The binder covers a surface of helices and loops on a rhodanese-related sulfurtransferase, where several arginines lie among glutamates, a tyrosine and a few small residues. The binder is a nanobody, and it meets this surface with its three variable loops, CDR1, CDR2 and CDR3, and part of its framework.

Target sequence: MEEVDTVALITAWESGAPVLDVREDYEYIRGHVPGARSIPLPELSARVGEVPPGETVYVICASGNRSKRGAEILESAGRSAVSVAGGTRAWVSAGREVRRGPTP

Starting nanobody: QVQLVETGGGLVQPGGSLRLSCTASGFTFGDYWMNWVRQAPGKGLEWLSGISNDGSEIYYADSVKGRFTISRDNAKNTLYLQMNSLQPDDTAVYFCAKESGPYSVNYVQDKDDYYWGQGTQVTVSS

The predicted pose of the binder on its target:
Amino acid sequence: MEEVDTVALITAWESGAPVLDVREDYEYIRGHVPGARSIPLPELSARVGEVPPGETVYVICASGNRSKRGAEILESAGRSAVSVAGGTRAWVSAGREVRRGPTP
Amino acid sequence: QVQLVETGGGLVQPGGSLRLSCTASGFTFGDYWMNWVRQAPGKGLEWLSGISNDGSEIYYADSVKGRFTISRDNAKNTLYLQMNSLQPDDTAVYFCAKESGPYSVNYVQDKDDYYWGQGTQVTVSS
Repeated sequence: MEEVDTVALITAWESGAPVLDVREDYEYIRGHVPGARSIPLPELSARVGEVPPGETVYVICASGNRSKRGAEILESAGRSAVSVAGGTRAWVSAGREVRRGPTP
Repeated sequence: QVQLVETGGGLVQPGGSLRLSCTASGFTFGDYWMNWVRQAPGKGLEWLSGISNDGSEIYYADSVKGRFTISRDNAKNTLYLQMNSLQPDDTAVYFCAKESGPYSVNYVQDKDDYYWGQGTQVTVSS
């Protein structure tokens, strides 16, 4: 499992890289990386088919802990995935906007 | 000592309505984003709706949009969920949830940052 920092995430996000938020729904609706898809970590193994193949997926949670497990699950299912160190907290600390509500 | 007490659950027939209340104490209720979640037997938590501290932002899960209405009365320290057109798969324990910190545009929620009530049982059965 590979880990990247917020600067790498920003660069990838600006180029349209897929971002997967593995927090619970009630965490996601309070604010998430714009465009990030929501699949809570407990559901991820059963829902890997919703993750597009072919591109490295940037897995994010609140602070970078759950996303390591999320990236491992995706890798075990044959996806390319990295975990974002510092999570959504680091994204906000870098001055980046979040989207609210249940949609990417 | 934060306390959240849910009431208004009960047995209702399909198509019926219930109104849930969550009475809050131990904090300044009007400063906090509030949520309703539920847990059906043998299932995980399902987020249903959230409402900002002043009521200006309201969101619903697709599963309840159009049937459920969240509201709050900050003068009474009470959160509400009006549930209409109830069906058997709405059977669950319903919880209100408070974020650990006051509302902030830049607040990043973590699952460990919530306070939960005891819940109230809703059973939809013919």

Residues are numbered sequentially along each chain, without an antibody numbering scheme. All structures and outcomes here are computed predictions, and none is confirmed by experiment. Each candidate carries one or more swaps in the nanobody and is compared with the baseline, the best design up to that point.

What happens when W33Q in CDR1 is combined with Y107H and D110Y in CDR3? The candidate ranks worse, and the start remains the baseline. There, the nanobody's W33 and Y107 rest against target R30, while its D110 forms a salt bridge with target R89. The swaps shrink two aromatic side chains and remove a negative charge. Any of these could matter, but the candidate has no reliable predicted placement to help tell them apart.

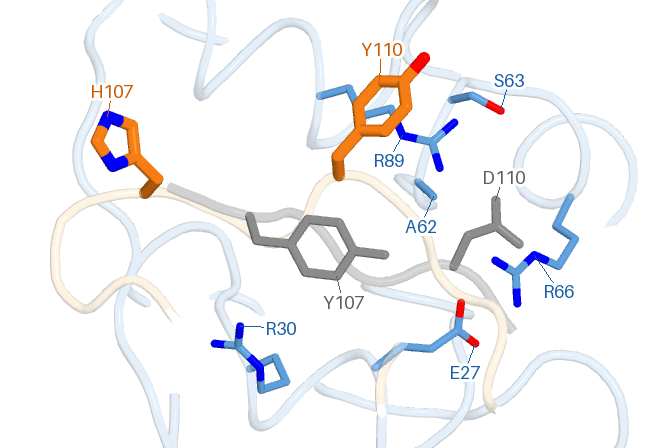
D110Y and Y107H are laid onto the earlier pose near target E27, R30, R66 and R89, with old side chains gray, new ones orange and target residues blue. Throughout, dashed lines are the polar contacts of just the one model drawn; the description keeps to bonds found in a majority of the models.

How does Y114I, near the end of CDR3, fare? It is computed to be favorable and becomes the baseline. The tyrosine lies against target Y26 and hydrogen bonds to its backbone. Isoleucine keeps the nonpolar contact but has no hydroxyl for the bond, so the contacts alone do not explain the gain.

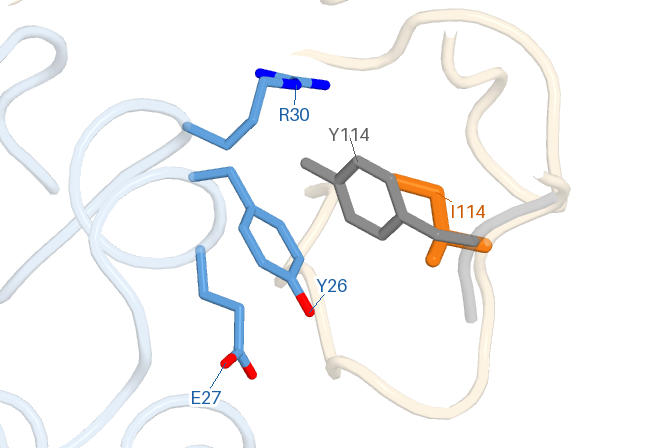
Y114I is shown beside target Y26, E27 and R30.

What about Y59V in CDR2 together with Q109W in CDR3? This pair ranks far lower and is dropped. In the baseline, Y59 lies along target R100, G101 and P102. The nanobody's Q109 touches target Y26, E27 and R30 and makes a backbone hydrogen bond with R23. Valine may reach too little of the surface, or tryptophan may crowd it, but the model cannot place the candidate with confidence.

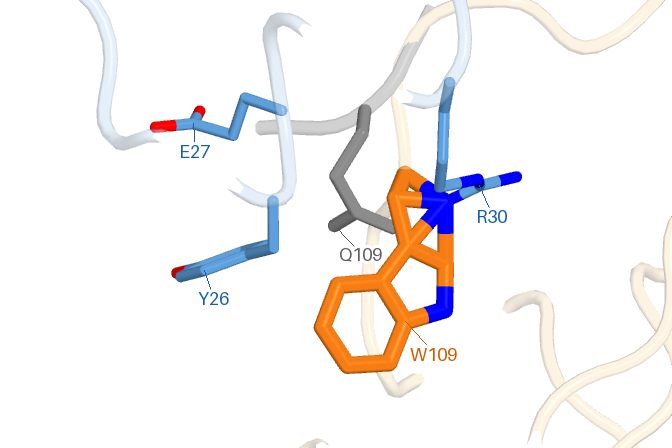
Q109W appears with target Y26, E27 and R30.

Does it matter if CDR2 trades an acid for an aromatic ring, as in E57Y? The predicted effect is strongly negative, so the glutamate stays. The nanobody's E57 forms a salt bridge with target R100, which neutral tyrosine cannot reproduce, and no dependable complex emerges after the swap. Because this change comes alone, it suggests that the charge pair helps anchor the nanobody.

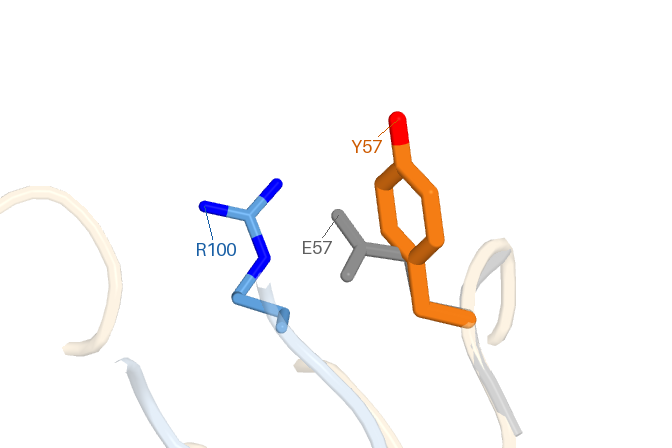
E57Y is overlaid on the earlier pose next to target R100.

What does an extra acid in CDR3, S104D, do? The candidate ranks about the same and is not carried forward. Serine and aspartate both make a backbone hydrogen bond with target R30, and the aspartate gains no salt bridge. Even on an arginine-rich surface, a negative charge seems to add little without a partner.

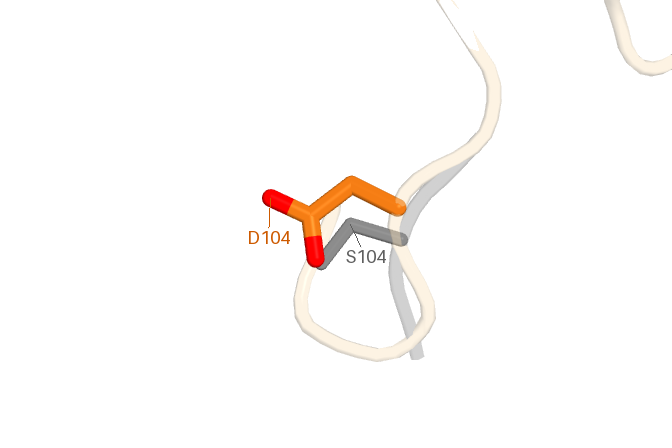
S104D is shown with no target residue close enough to be drawn.

Where does a candidate land with E57R in CDR2 and Y107F and V108I in CDR3? It is much less likely to bind, by the model, and the baseline holds. E57R puts a positive charge where an acid pairs with target R100, a plausible problem given E57Y. Yet the nanobody's Y107, against target R30, also loses its hydroxyl, and its V108, against target T88, R89 and V92, grows by a carbon. The new arrangement is uncertain, and the effects cannot be separated.

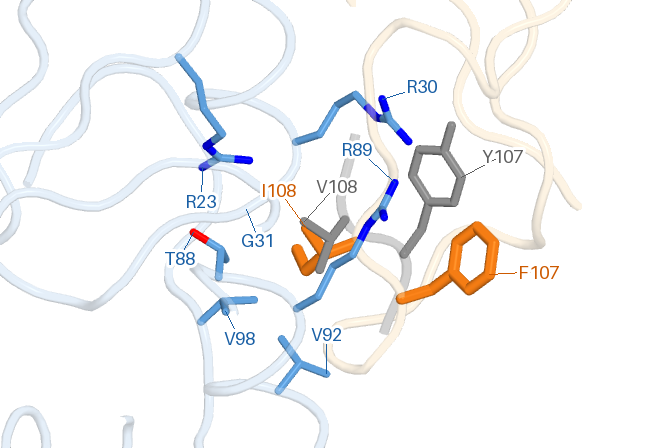
V108I and Y107F are seen among target residues including R30, T88, R89 and V92.

How do the neighboring CDR3 swaps Q109K and D110N turn out? They are computed to be highly unfavorable, and neither is kept. In the baseline, Q109 sits against target R30, and D110 forms salt bridges with target R66 and R89 despite lying near the target's acidic E27. Adding a positive charge while removing a negative one probably suits these arginines poorly, although there is no trustworthy new pose to inspect.

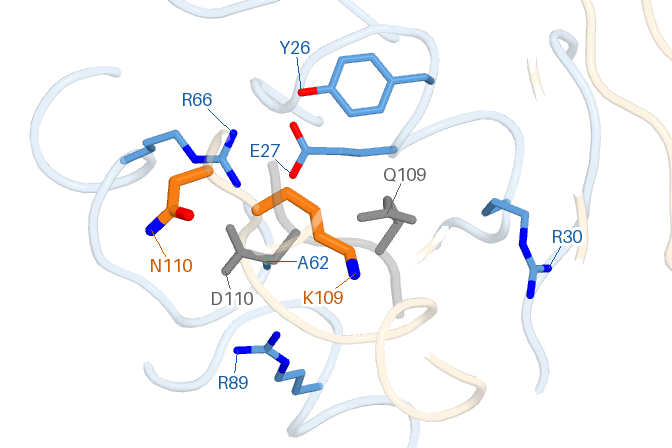
Q109K and D110N are superimposed on the earlier pose near target E27, R30, R66 and R89.

What follows from reversing a CDR3 charge with K111E? The predicted effect is about neutral, and lysine stays. The backbone hydrogen bond with target E27 survives, while packing against target Y26 and R66 disappears and the new acid sits close to that of E27. This position may contribute more through its main chain than through its charge.

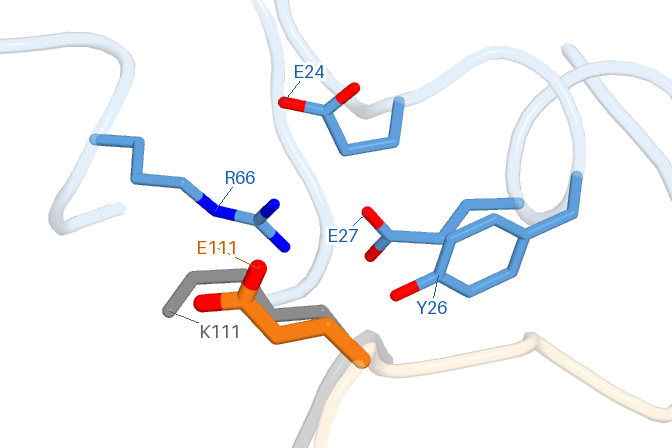
K111E is drawn with target E24, Y26, E27 and R66.

What if CDR3 takes two prolines, V105P and Q109P? The candidate ranks higher, and both swaps enter the baseline. Where V105 only grazes target V98 and R100, P105 makes a backbone hydrogen bond with R100. P109 keeps the contact with target R30 but gives up the glutamine's others.

Elsewhere, the nanobody's V108 gains a backbone hydrogen bond with target R89, while its Y103 loses a bond to target R100 and its S104 and Y107 loosen their hold on target R30. Proline restricts backbone motion, so the pair may steady a loop shape that fits this surface. Neither swap can claim the gain alone.

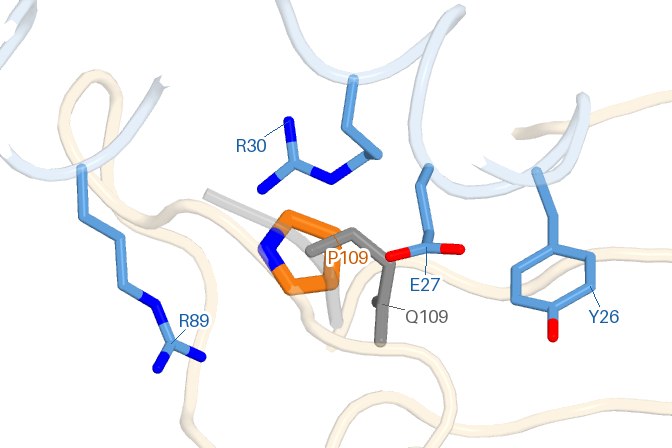
Q109P is pictured near target Y26, E27, R30 and R89.

How does this baseline respond to Y59V in CDR2 with S104K and K111Y in CDR3? The candidate ranks far worse and is set aside. V59 touches target I29 in place of the stretch from R100 to P102, and K104 finds no lasting partner. Y111 keeps the backbone bond with target E27 and the contact with Y26, but exchanges R66 for E24. The nanobody's W33, W47 and E99 also lose contacts, which suggests a disturbance spreading beyond the swapped sites.

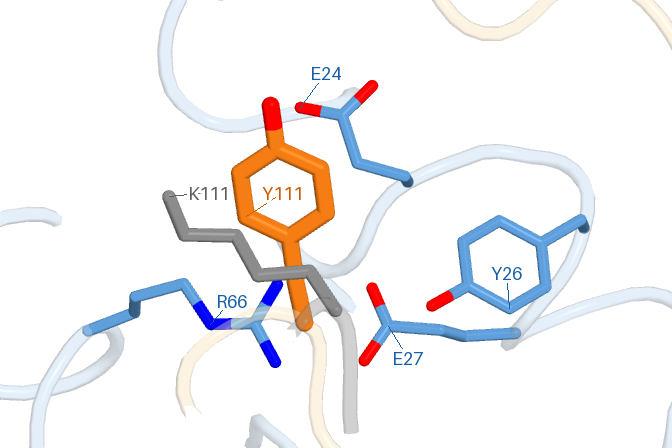
K111Y is shown among target E24, Y26, E27 and R66.

What comes of putting the CDR3 tyrosine back with I114Y? The predicted effect is positive, making this the baseline. Tyrosine keeps the packing against target Y26 and restores the hydrogen bond to its backbone, while the nanobody's framework W47 gains a backbone bond with target D25. The opposite swap ranks better before the prolines are present, so the preference here appears to depend on the rest of the loop.

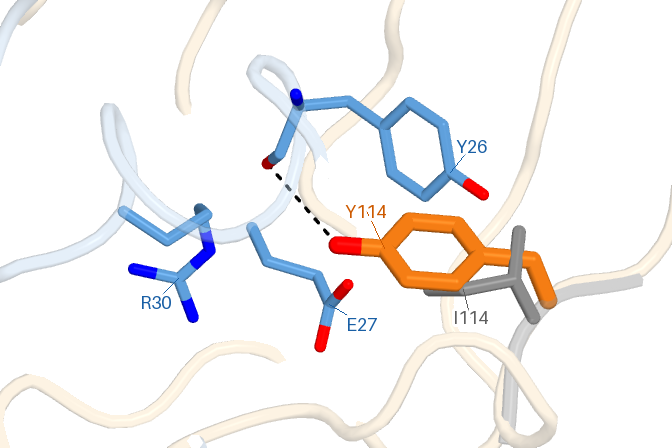
I114Y appears beside target Y26, E27 and R30.

And if CDR3 receives two charges, P105E and Y114R? This candidate ranks far lower, leaving the baseline unchanged. E105 only brushes target V98 and R100 and lacks the proline's backbone bond. R114 still touches and hydrogen bonds to target Y26. The nanobody's Y59 and Y103 gain contacts as its W33 and W47 lose some. A looser loop or an added arginine facing a basic surface could each contribute.

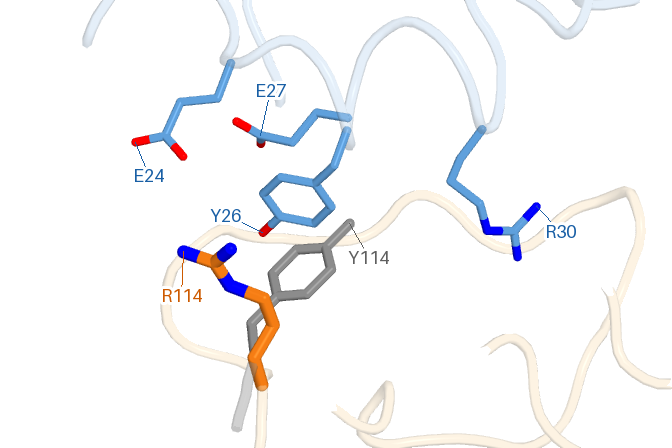
Y114R is displayed with target E24, Y26, E27 and R30.

What is the effect of Y103E, also in CDR3? It is computed to be unfavorable, so tyrosine stays. The glutamate forms a salt bridge with target R100, but the ring's packing against target R30 is gone, as is the backbone bond between the nanobody's P105 and R100. A new charge pair can apparently cost more than it brings when it displaces existing contacts.

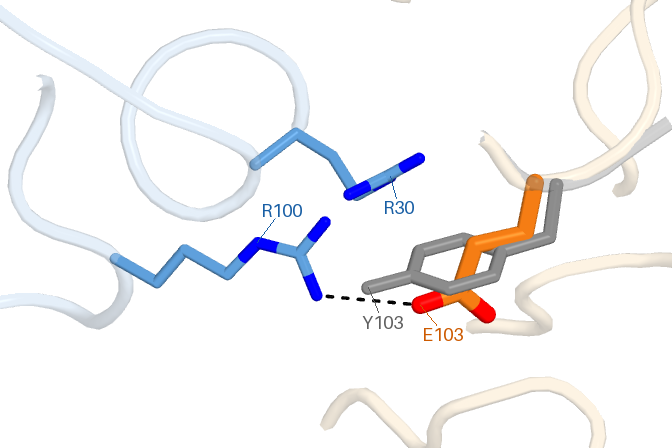
Y103E is shown with target R30 and R100.

How does the single CDR3 swap P109T compare? It ranks worse, and proline is retained. Both residues rest against target R30. With threonine, the nanobody's S104 regains a backbone bond with R30, while its N106 loses touch with target V92. Since the local contact is unchanged, proline's advantage over threonine may lie in how it shapes the loop.

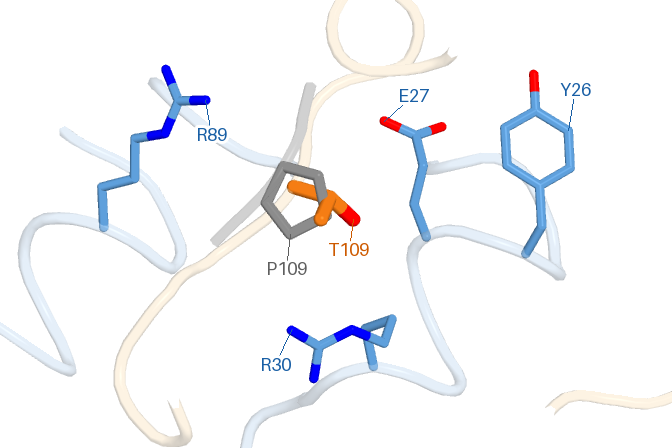
P109T is seen near target Y26, E27, R30 and R89.

What do Y59T in CDR2 and V108I and Y114I in CDR3 do together? The candidate is more likely to bind, by the model, and all three swaps are kept. I108 holds the valine's contacts with target T88, R89 and V92 and also reaches G31. Neither T59 nor I114 touches the target consistently, and the nanobody's W33 and W47 lose contacts with target I29 and D25, respectively.

Meanwhile, the nanobody's Y107 gains a hydrogen bond to target R89, its D110 gains one to target S63, and its P109 meets target E27. Closer seating of the middle of CDR3 may outweigh the losses around it, though no single swap is isolated.

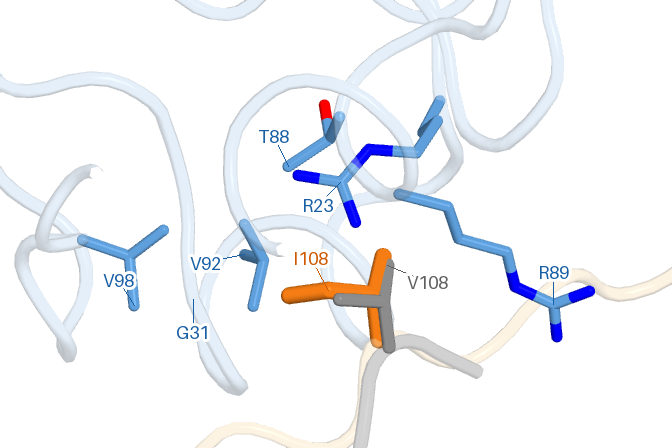
V108I is drawn among target R23, G31, T88, R89, V92 and V98.

What happens with G101Y and P105D, both in CDR3? The predicted effect is strongly negative, and the baseline stands. The nanobody's G101 has no stable target contact, while its P105 makes the backbone bond with target R100. Glycine permits unusual backbone angles and proline restricts them, so replacing both may alter the loop's shape. The model offers no reliable placement to check that idea.

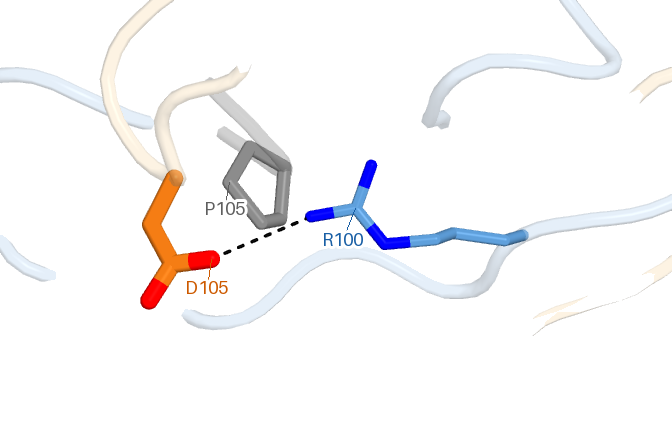
P105D is shown next to target R100.

The best design overall therefore carries Y59T, V105P, V108I, Q109P and Y114I, and it ranks far better than the start, with a confidently predicted interface.

Final nanobody: QVQLVETGGGLVQPGGSLRLSCTASGFTFGDYWMNWVRQAPGKGLEWLSGISNDGSEITYADSVKGRFTISRDNAKNTLYLQMNSLQPDDTAVYFCAKESGPYSPNYIPDKDDIYWGQGTQVTVSS

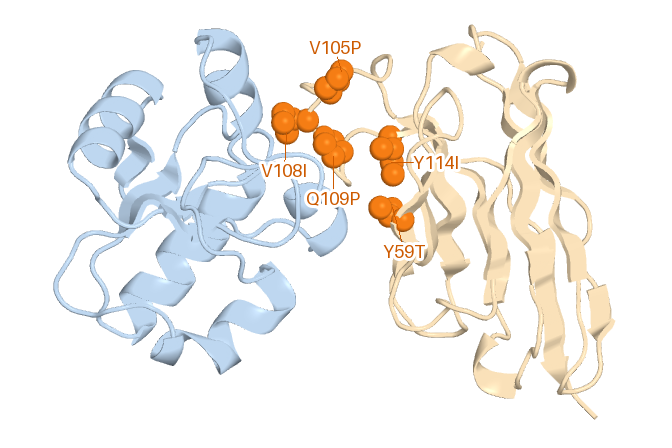
The whole final complex shows the target in pale blue and the nanobody in pale orange, with side chains that differ from the start as orange spheres.

So what does this target want from a binder? The predictions favor acids placed to meet its arginines: nanobody E57 with target R100, E99 with R30, D110 with R66 and D113 with R89. Only E57 is tested by a swap of its own. Aromatic residues accompany these pairs, with nanobody W33 and W47 against target R30 and Y26, and nanobody Y103 and Y107 hydrogen bonding to target R100 and R89.

In CDR3, the predictions favor prolines at 105 and 109 and a branched nonpolar side chain at 108, against target T88, R89 and V92. Positions 104 and 111 each tolerate an acid, the choice between tyrosine and isoleucine at 114 depends on context, and the best design manages without the CDR2 ring at 59. The predictions argue against removing the acid at 57, replacing the prolines, or trading Y103 for a salt bridge. With less certainty, because those swaps come only in combinations, they also disfavor removing the acid at 110 or adding positive charge toward this arginine-rich surface.